# Exploring substitutions in a minibinder against TusB

The target is the sulfurtransferase complex subunit TusB from Methanomassiliicoccales.

Target sequence: MRSKLFIMLKSPHEFTGYDLVRSMGEGAPSAALLFEDAVLFAANAKKGKEIGSVVKDVYVIKDDWEARGLPLAMPGFKIVDYSEAVDLIMERFEQTITV

Starting binder sequence: VSEEIEEKAAALLNALKAIYELSGEGDKEGEAIYAKIQRFLDREEDDDDEDEEDVLDKLQDLINIVLRMIGKFARQLAKEKGMDLSKKKK

Predicted complex (target, then binder):
Amino acid sequence: MRSKLFIMLKSPHEFTGYDLVRSMGEGAPSAALLFEDAVLFAANAKKGKEIGSVVKDVYVIKDDWEARGLPLAMPGFKIVDYSEAVDLIMERFEQTITV
Amino acid sequence: VSEEIEEKAAALLNALKAIYELSGEGDKEGEAIYAKIQRFLDREEDDDDEDEEDVLDKLQDLINIVLRMIGKFARQLAKEKGMDLSKKKK
Repeated sequence: MRSKLFIMLKSPHEFTGYDLVRSMGEGAPSAALLFEDAVLFAANAKKGKEIGSVVKDVYVIKDDWEARGLPLAMPGFKIVDYSEAVDLIMERFEQTITV
Repeated sequence: VSEEIEEKAAALLNALKAIYELSGEGDKEGEAIYAKIQRFLDREEDDDDEDEEDVLDKLQDLINIVLRMIGKFARQLAKEKGMDLSKKKK
């Protein structure tokens, strides 16, 4: 099974892809990379736990996170800049999937 | 399919060139990203085992990141000049 990085843009209110992420990530280490309103998963412990239960790691785009100015509710989520996000996309995962 | 990879790679390199022109010399984040993308493109030319659709998906993800960086630098330039891009008068 190939490692997968799930690219997420939708807010926790709009996101409906938990079953897809769970099924596609089964059997391999997977992660989520949160852009735009998806960074709000890191500010909501309930929603953050839901997405964190279907992937091994959750990465949060620094610029999008800082723009919203909210307290971090999910201390296990990792804040990354664009250079680090490029590494994730290019080097750390075999496949990227936008959900 | 090989043509589609070449098209996306060219679009990506052109977008990076725009960042360089907007940020000026010495933007370390842009230079680091350029070097990483160039290394990625060089590796894909040497590795025929890579799934072409996966490469195309990654190239699109990188293009989207670079476009976000262009927007970031444009807003920084507007702030330095005291401009509000949303209220530009003509």

All structures and binding outcomes here are computer predictions, not measurements.

## Trial 1

Q: Binder F40 rests on target M90, D54 forms a salt bridge with target R2, and I65 sits among target F35, Y82, A85 and V86. Could F40→L + D54→A + I65→V boost binding?

A: No, predicted binding drops greatly, so the starting design remains the current lead. L40 still reaches M90, but A54 loses the salt bridge and the shorter V65 loses A85 and V86. Either loss could contribute.

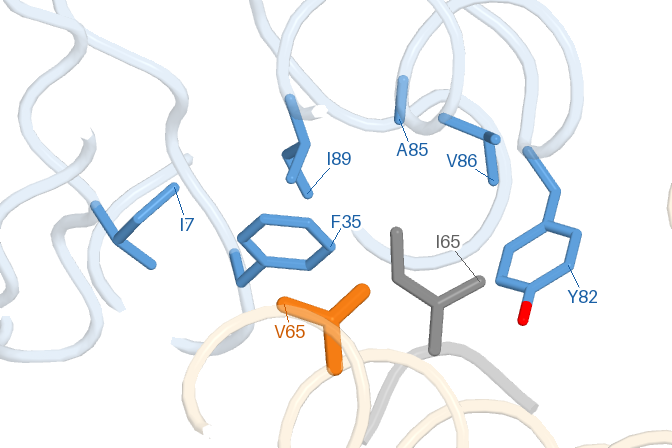
I65→V near target F35, Y82, A85 and V86, with the old side chain gray, the new one orange and target residues blue. Dashes in these pictures mark polar contacts in a single prediction; only those that persist from model to model count as bonds in the text.

## Trial 2

Q: Binder D57 only grazes target T96. Does D57→T leave binding better or worse?

A: Neither; predicted binding is about equal, and the substitution is dropped. T57 settles against T96, apparently adding little.

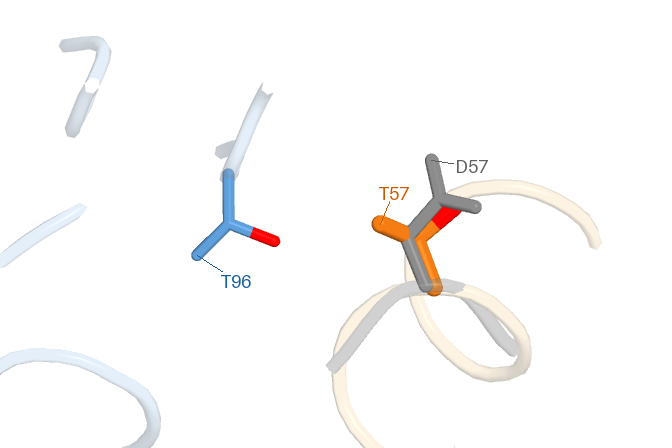
D57→T beside target T96.

## Trial 3

Q: Binder loop residues G24 and E25 make no lasting target contact, while R68 touches target F35 and pairs with E36. Does G24→P + E25→K + R68→K strengthen, weaken or preserve binding?

A: It is predicted to strengthen binding and becomes the current lead. K68 keeps both contacts and adds target Y82, while binder E29 meets target D81. The added packing or a stiffer loop may help, but their effects cannot be separated.

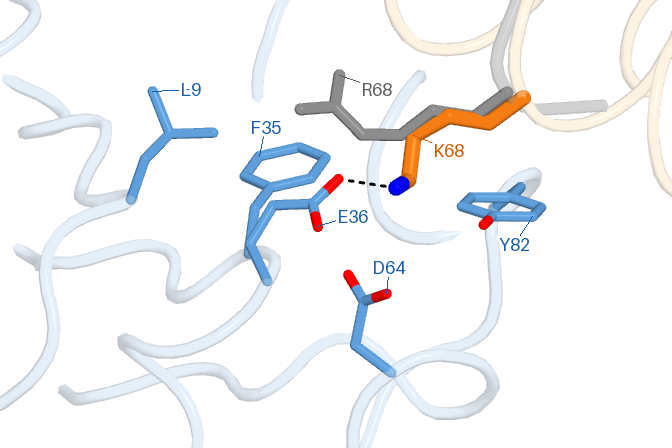
R68→K near target F35, E36 and Y82.

## Trial 4

Q: Binder D54 pairs with target R2 and touches Q95, D57 grazes target T96, and N64 has no steady partner. Is D54→N + D57→T + N64→M worth synthesizing for tighter binding?

A: Probably not; predicted binding is unchanged, and the current lead stays. N54 trades its salt bridge for a hydrogen bond to the target's E94 backbone, T57 meets T96, and M64 reaches target L9 and F35. Gains and losses may cancel.

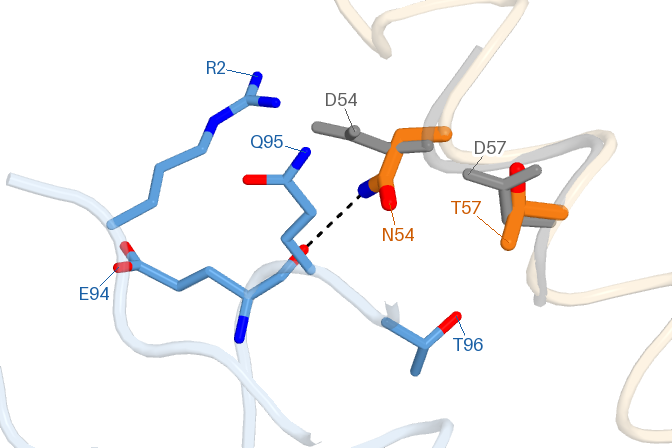
D54→N + D57→T near target R2, E94, Q95 and T96.

## Trial 5

Q: Binder E44 and K89 lack steady target contacts, and D57 still skims target T96. Which word fits binding with E44→V + D57→T + K89→P: stronger or weaker?

A: Stronger, as modelled, and all three carry forward. T57 lies against T96, and binder D54 gains a hydrogen bond to target Q95. Since D57→T alone is neutral in trial 2, the contacts do not clearly explain the gain.

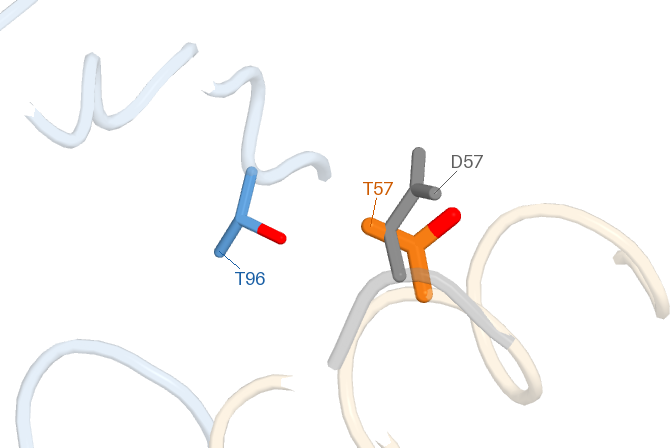
D57→T next to target T96.

## Trial 6

Q: Binder K36 hydrogen-bonds to target S83 and pairs with D87. T57 touches target T96, while D61 hydrogen-bonds to it and contacts target I7 and I89. Could K36→E + T57→I + D61→Q boost binding?

A: No, the combination is predicted to reduce binding and is discarded. I57 keeps T96, but Q61 retains only I7. E36 puts a negative charge beside target D87, plausibly turning attraction into repulsion.

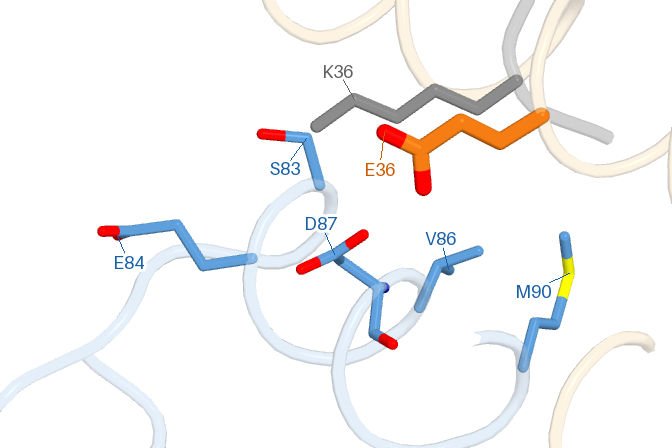
K36→E near target S83, V86 and D87.

## Trial 7

Q: Binder E29 contacts target D81 and Y82, D61 contacts target I7, I89 and T96, and L62 nestles against target V86, I89 and M90. Does E29→I + D61→G + L62→F leave binding better or worse?

A: Far worse, by prediction, so the current lead stands. I29 only brushes target S83, G61 loses contact, and F62 keeps leucine's partners. Binder K58 also loses its hydrogen bonds to the target backbone. Glycine may loosen the helix, or phenylalanine may crowd the interface.

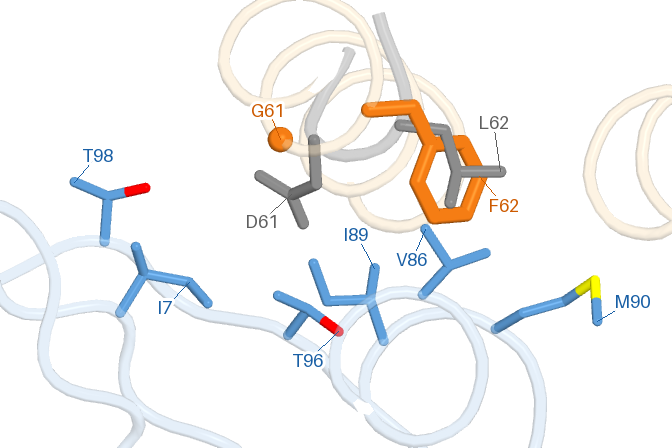
D61→G + L62→F near target I7, V86, I89, M90 and T96.

## Trial 8

Q: Binder K36, in the second helix, engages target S83 and D87. Does K36→L alone strengthen, weaken or preserve binding?

A: It is expected to weaken binding and is not kept. L36 lies against target V86, D87 and M90, but that packing apparently cannot replace lysine's hydrogen bonds and salt bridge.

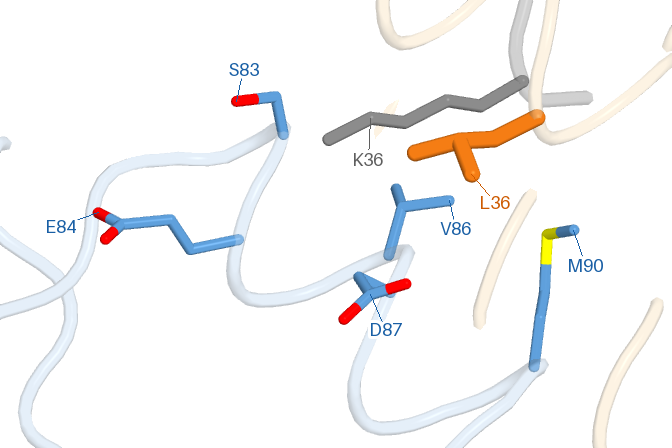
K36→L near target S83, V86, D87 and M90.

## Trial 9

Q: Binder D61 hydrogen-bonds to target T96, I65 sits among target F35, Y82, A85 and V86, and K72 pairs with target D63. Is D61→T + I65→Y + K72→R worth making for tighter binding?

A: No, it is predicted to bind worse and is set aside. T61 touches target I7 and F35 but loses T96. Y65 hydrogen-bonds to D63 while leaving A85 and V86, and R72 has no steady partner. The new contacts seem not to repay the lost ones.

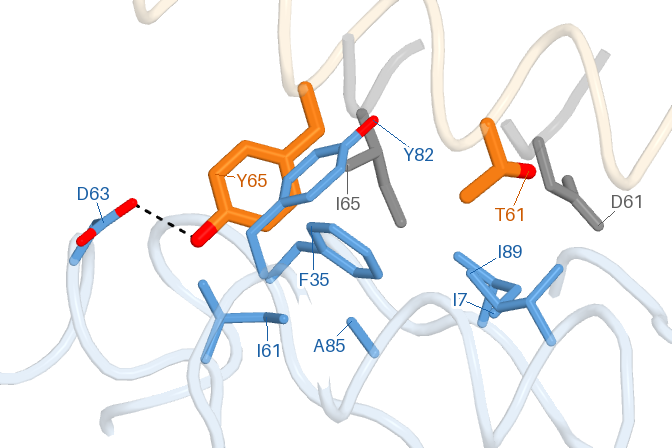
D61→T + I65→Y near target I7, F35, D63 and Y82.

## Trial 10

Q: Binder E29 contacts target D81 and Y82, D54 engages target R2 and Q95, and D61 meets target I7, I89 and T96. Is binding with E29→V + D54→S + D61→Y stronger or weaker?

A: Much weaker, as computed, and none is kept. V29 loses contact, and S54 swaps its partners for the target's T96 backbone. Y61 touches target I7 and L9 and hydrogen-bonds to T98. Lost polar contacts or tyrosine's bulk could be responsible.

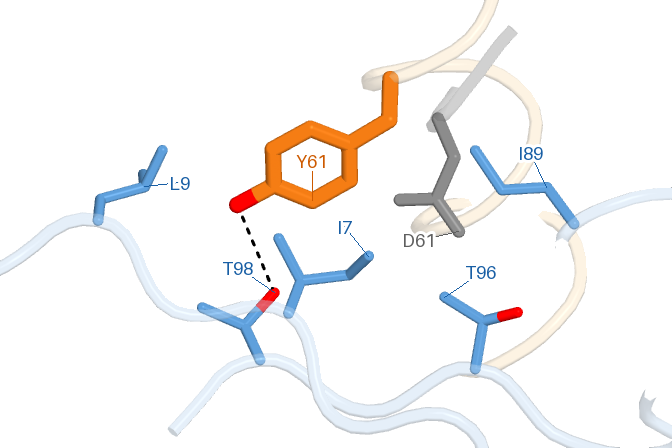
D61→Y near target I7, L9, I89, T96 and T98.

## Trial 11

Q: Binder L62, in the third helix, rests on target V86, I89 and M90. Could L62→E boost binding?

A: No, predicted binding falls sharply, and leucine stays. The variant cannot be placed reliably on the target, so its contacts are unknown. Burying a charge against this hydrophobic patch is probably too costly.

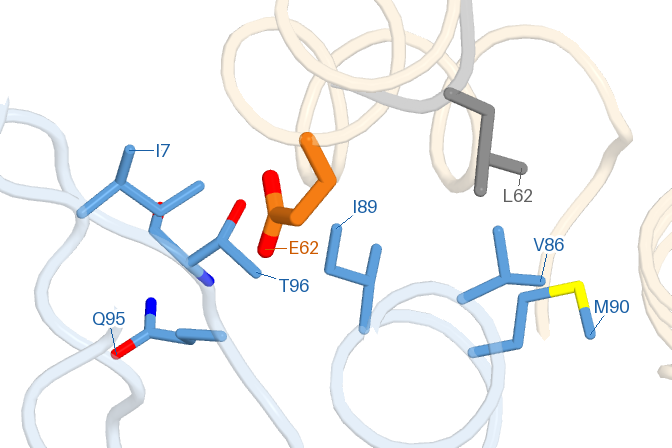
L62→E laid onto the earlier design's pose, near target V86, I89 and M90.

## Trial 12

Q: Binder E29 meets target D81 and Y82, I33 covers target Y82, S83 and V86, and K68 engages target F35, E36 and Y82. Does E29→Q + I33→H + K68→R leave binding better or worse?

A: Far worse, as modelled, so the current lead holds. No trustworthy bound arrangement emerges. Placing the more polar histidine against Y82 and V86 is one possible cause, though it is not tested alone.

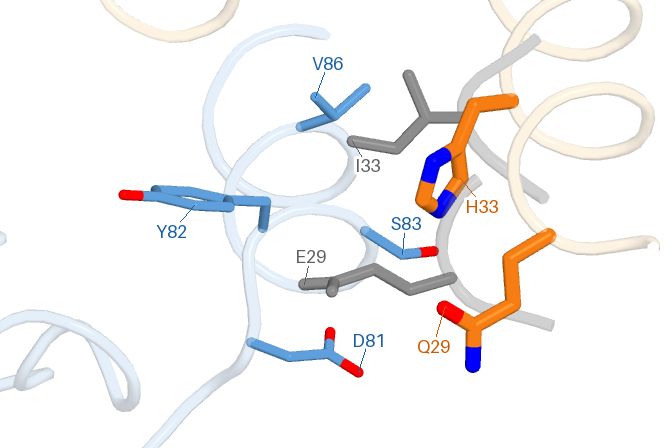
E29→Q + I33→H overlaid on the earlier design's pose, near target D81, Y82, S83 and V86.

## Trial 13

Q: Binder I33 covers target Y82, S83 and V86, K58 hydrogen-bonds to the target backbone at I89 and F93, and D61 bonds to target T96. Does I33→Q + K58→M + D61→E strengthen, weaken or preserve binding?

A: It is predicted to weaken binding greatly and is rejected. The complex is too uncertain to read contacts from. Glutamine is less hydrophobic than isoleucine, and methionine cannot donate lysine's hydrogen bonds, so either may matter.

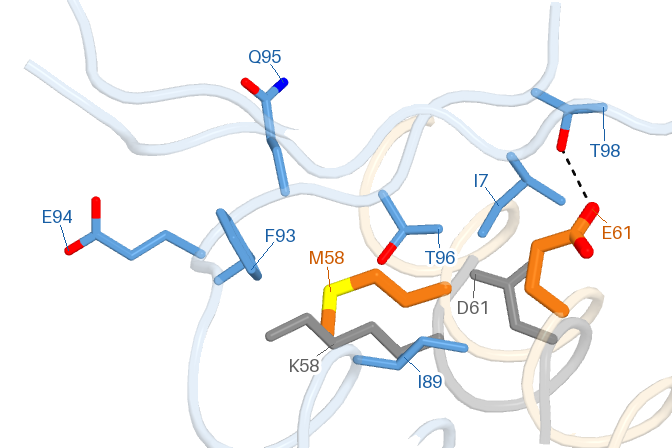
K58→M + D61→E with target I7, I89, F93 and T96.

## Trial 14

Q: Binder D61 lies against target I7 and I89 and hydrogen-bonds to T96. Is D61→V worth synthesizing for tighter binding?

A: Yes, likely worth it; predicted binding improves, making this the current lead. V61 gives up the hydrogen bond but keeps both isoleucines, which probably favor a compact hydrophobic neighbor over a charge. Binder D54 and K58 gain hydrogen bonds to the target backbone, and K68 gains a salt bridge with target D64.

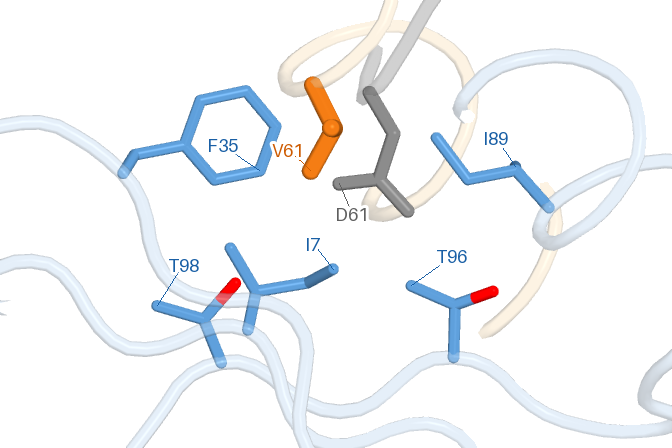
D61→V near target I7, I89 and T96.

## Trial 15

Q: Binder D54 now touches target Q95 and hydrogen-bonds to the T96 backbone. Which word fits binding with D54→N: stronger or weaker?

A: Neither; it is predicted to be about equal, so D54 stays. N54 keeps both contacts and adds a hydrogen bond to the target's E94 backbone, suggesting that the charge here is dispensable.

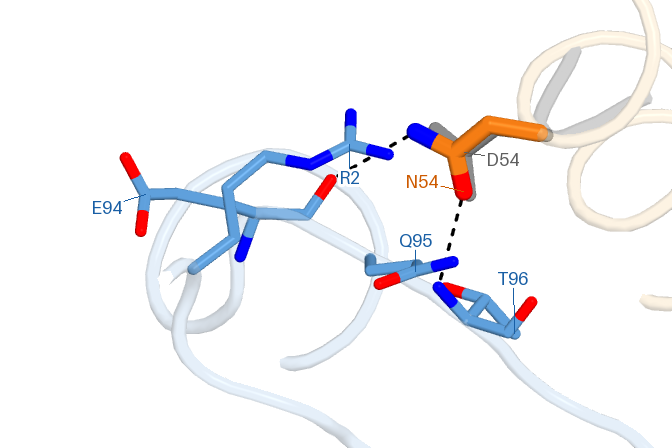
D54→N near target R2, E94, Q95 and T96.

## Trial 16

Q: Binder R39 brushes target M90, D54 contacts target Q95 and T96, and L62 rests on target V86. Could R39→K + D54→N + L62→V boost binding?

A: No, predicted binding stays level, and none is adopted. K39 pairs with target E91, N54 again reaches the E94 backbone, and V62 touches target V86, I89 and M90. Binder K36 loses its hydrogen bonds to target S83, perhaps offsetting these gains.

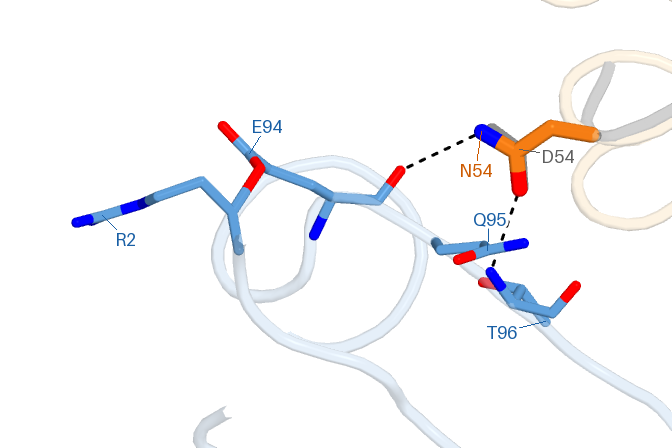
D54→N beside target E94, Q95 and T96.

## What this target wants from a binder

The best design comes from trial 14 and is predicted to bind far better than the start. It carries G24→P + E25→K + E44→V + D57→T + D61→V + R68→K + K89→P.

Final binder sequence: VSEEIEEKAAALLNALKAIYELSPKGDKEGEAIYAKIQRFLDRVEDDDDEDEEDVLTKLQVLINIVLKMIGKFARQLAKEKGMDLSKKPK

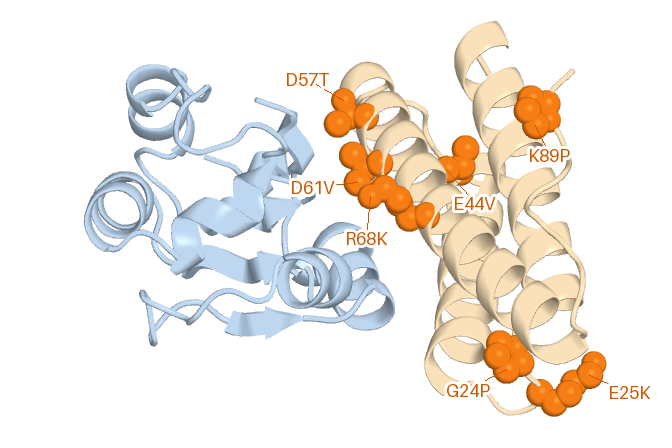
The final complex, with the target pale blue, the binder pale orange and side chains that differ from the start as orange spheres.

The predictions favor a hydrophobic center on the binder's second and third helices. Binder I33, F40, V61, L62, I65 and M69 cover target I7, F35, Y82, V86, I89 and M90. Valine at 61 is the only substitution predicted to help when tested alone, and position 62 appears to accept leucine or valine.

Around that center, they favor complementary charges: binder K36 with target D87, R43 with target E91, K68 with target E36 and D64, K72 with target D63, and D51 with target R2. Binder K58 and either aspartate or asparagine at 54 supply hydrogen bonds to the target backbone.

The predictions argue most clearly against a negative charge at binder position 62 and against replacing K36 with leucine. Glutamate at 36, polar residues at 33, glycine or tyrosine at 61, and replacements of E29 or I65 also fare poorly, but only in combinations, so their individual costs remain uncertain.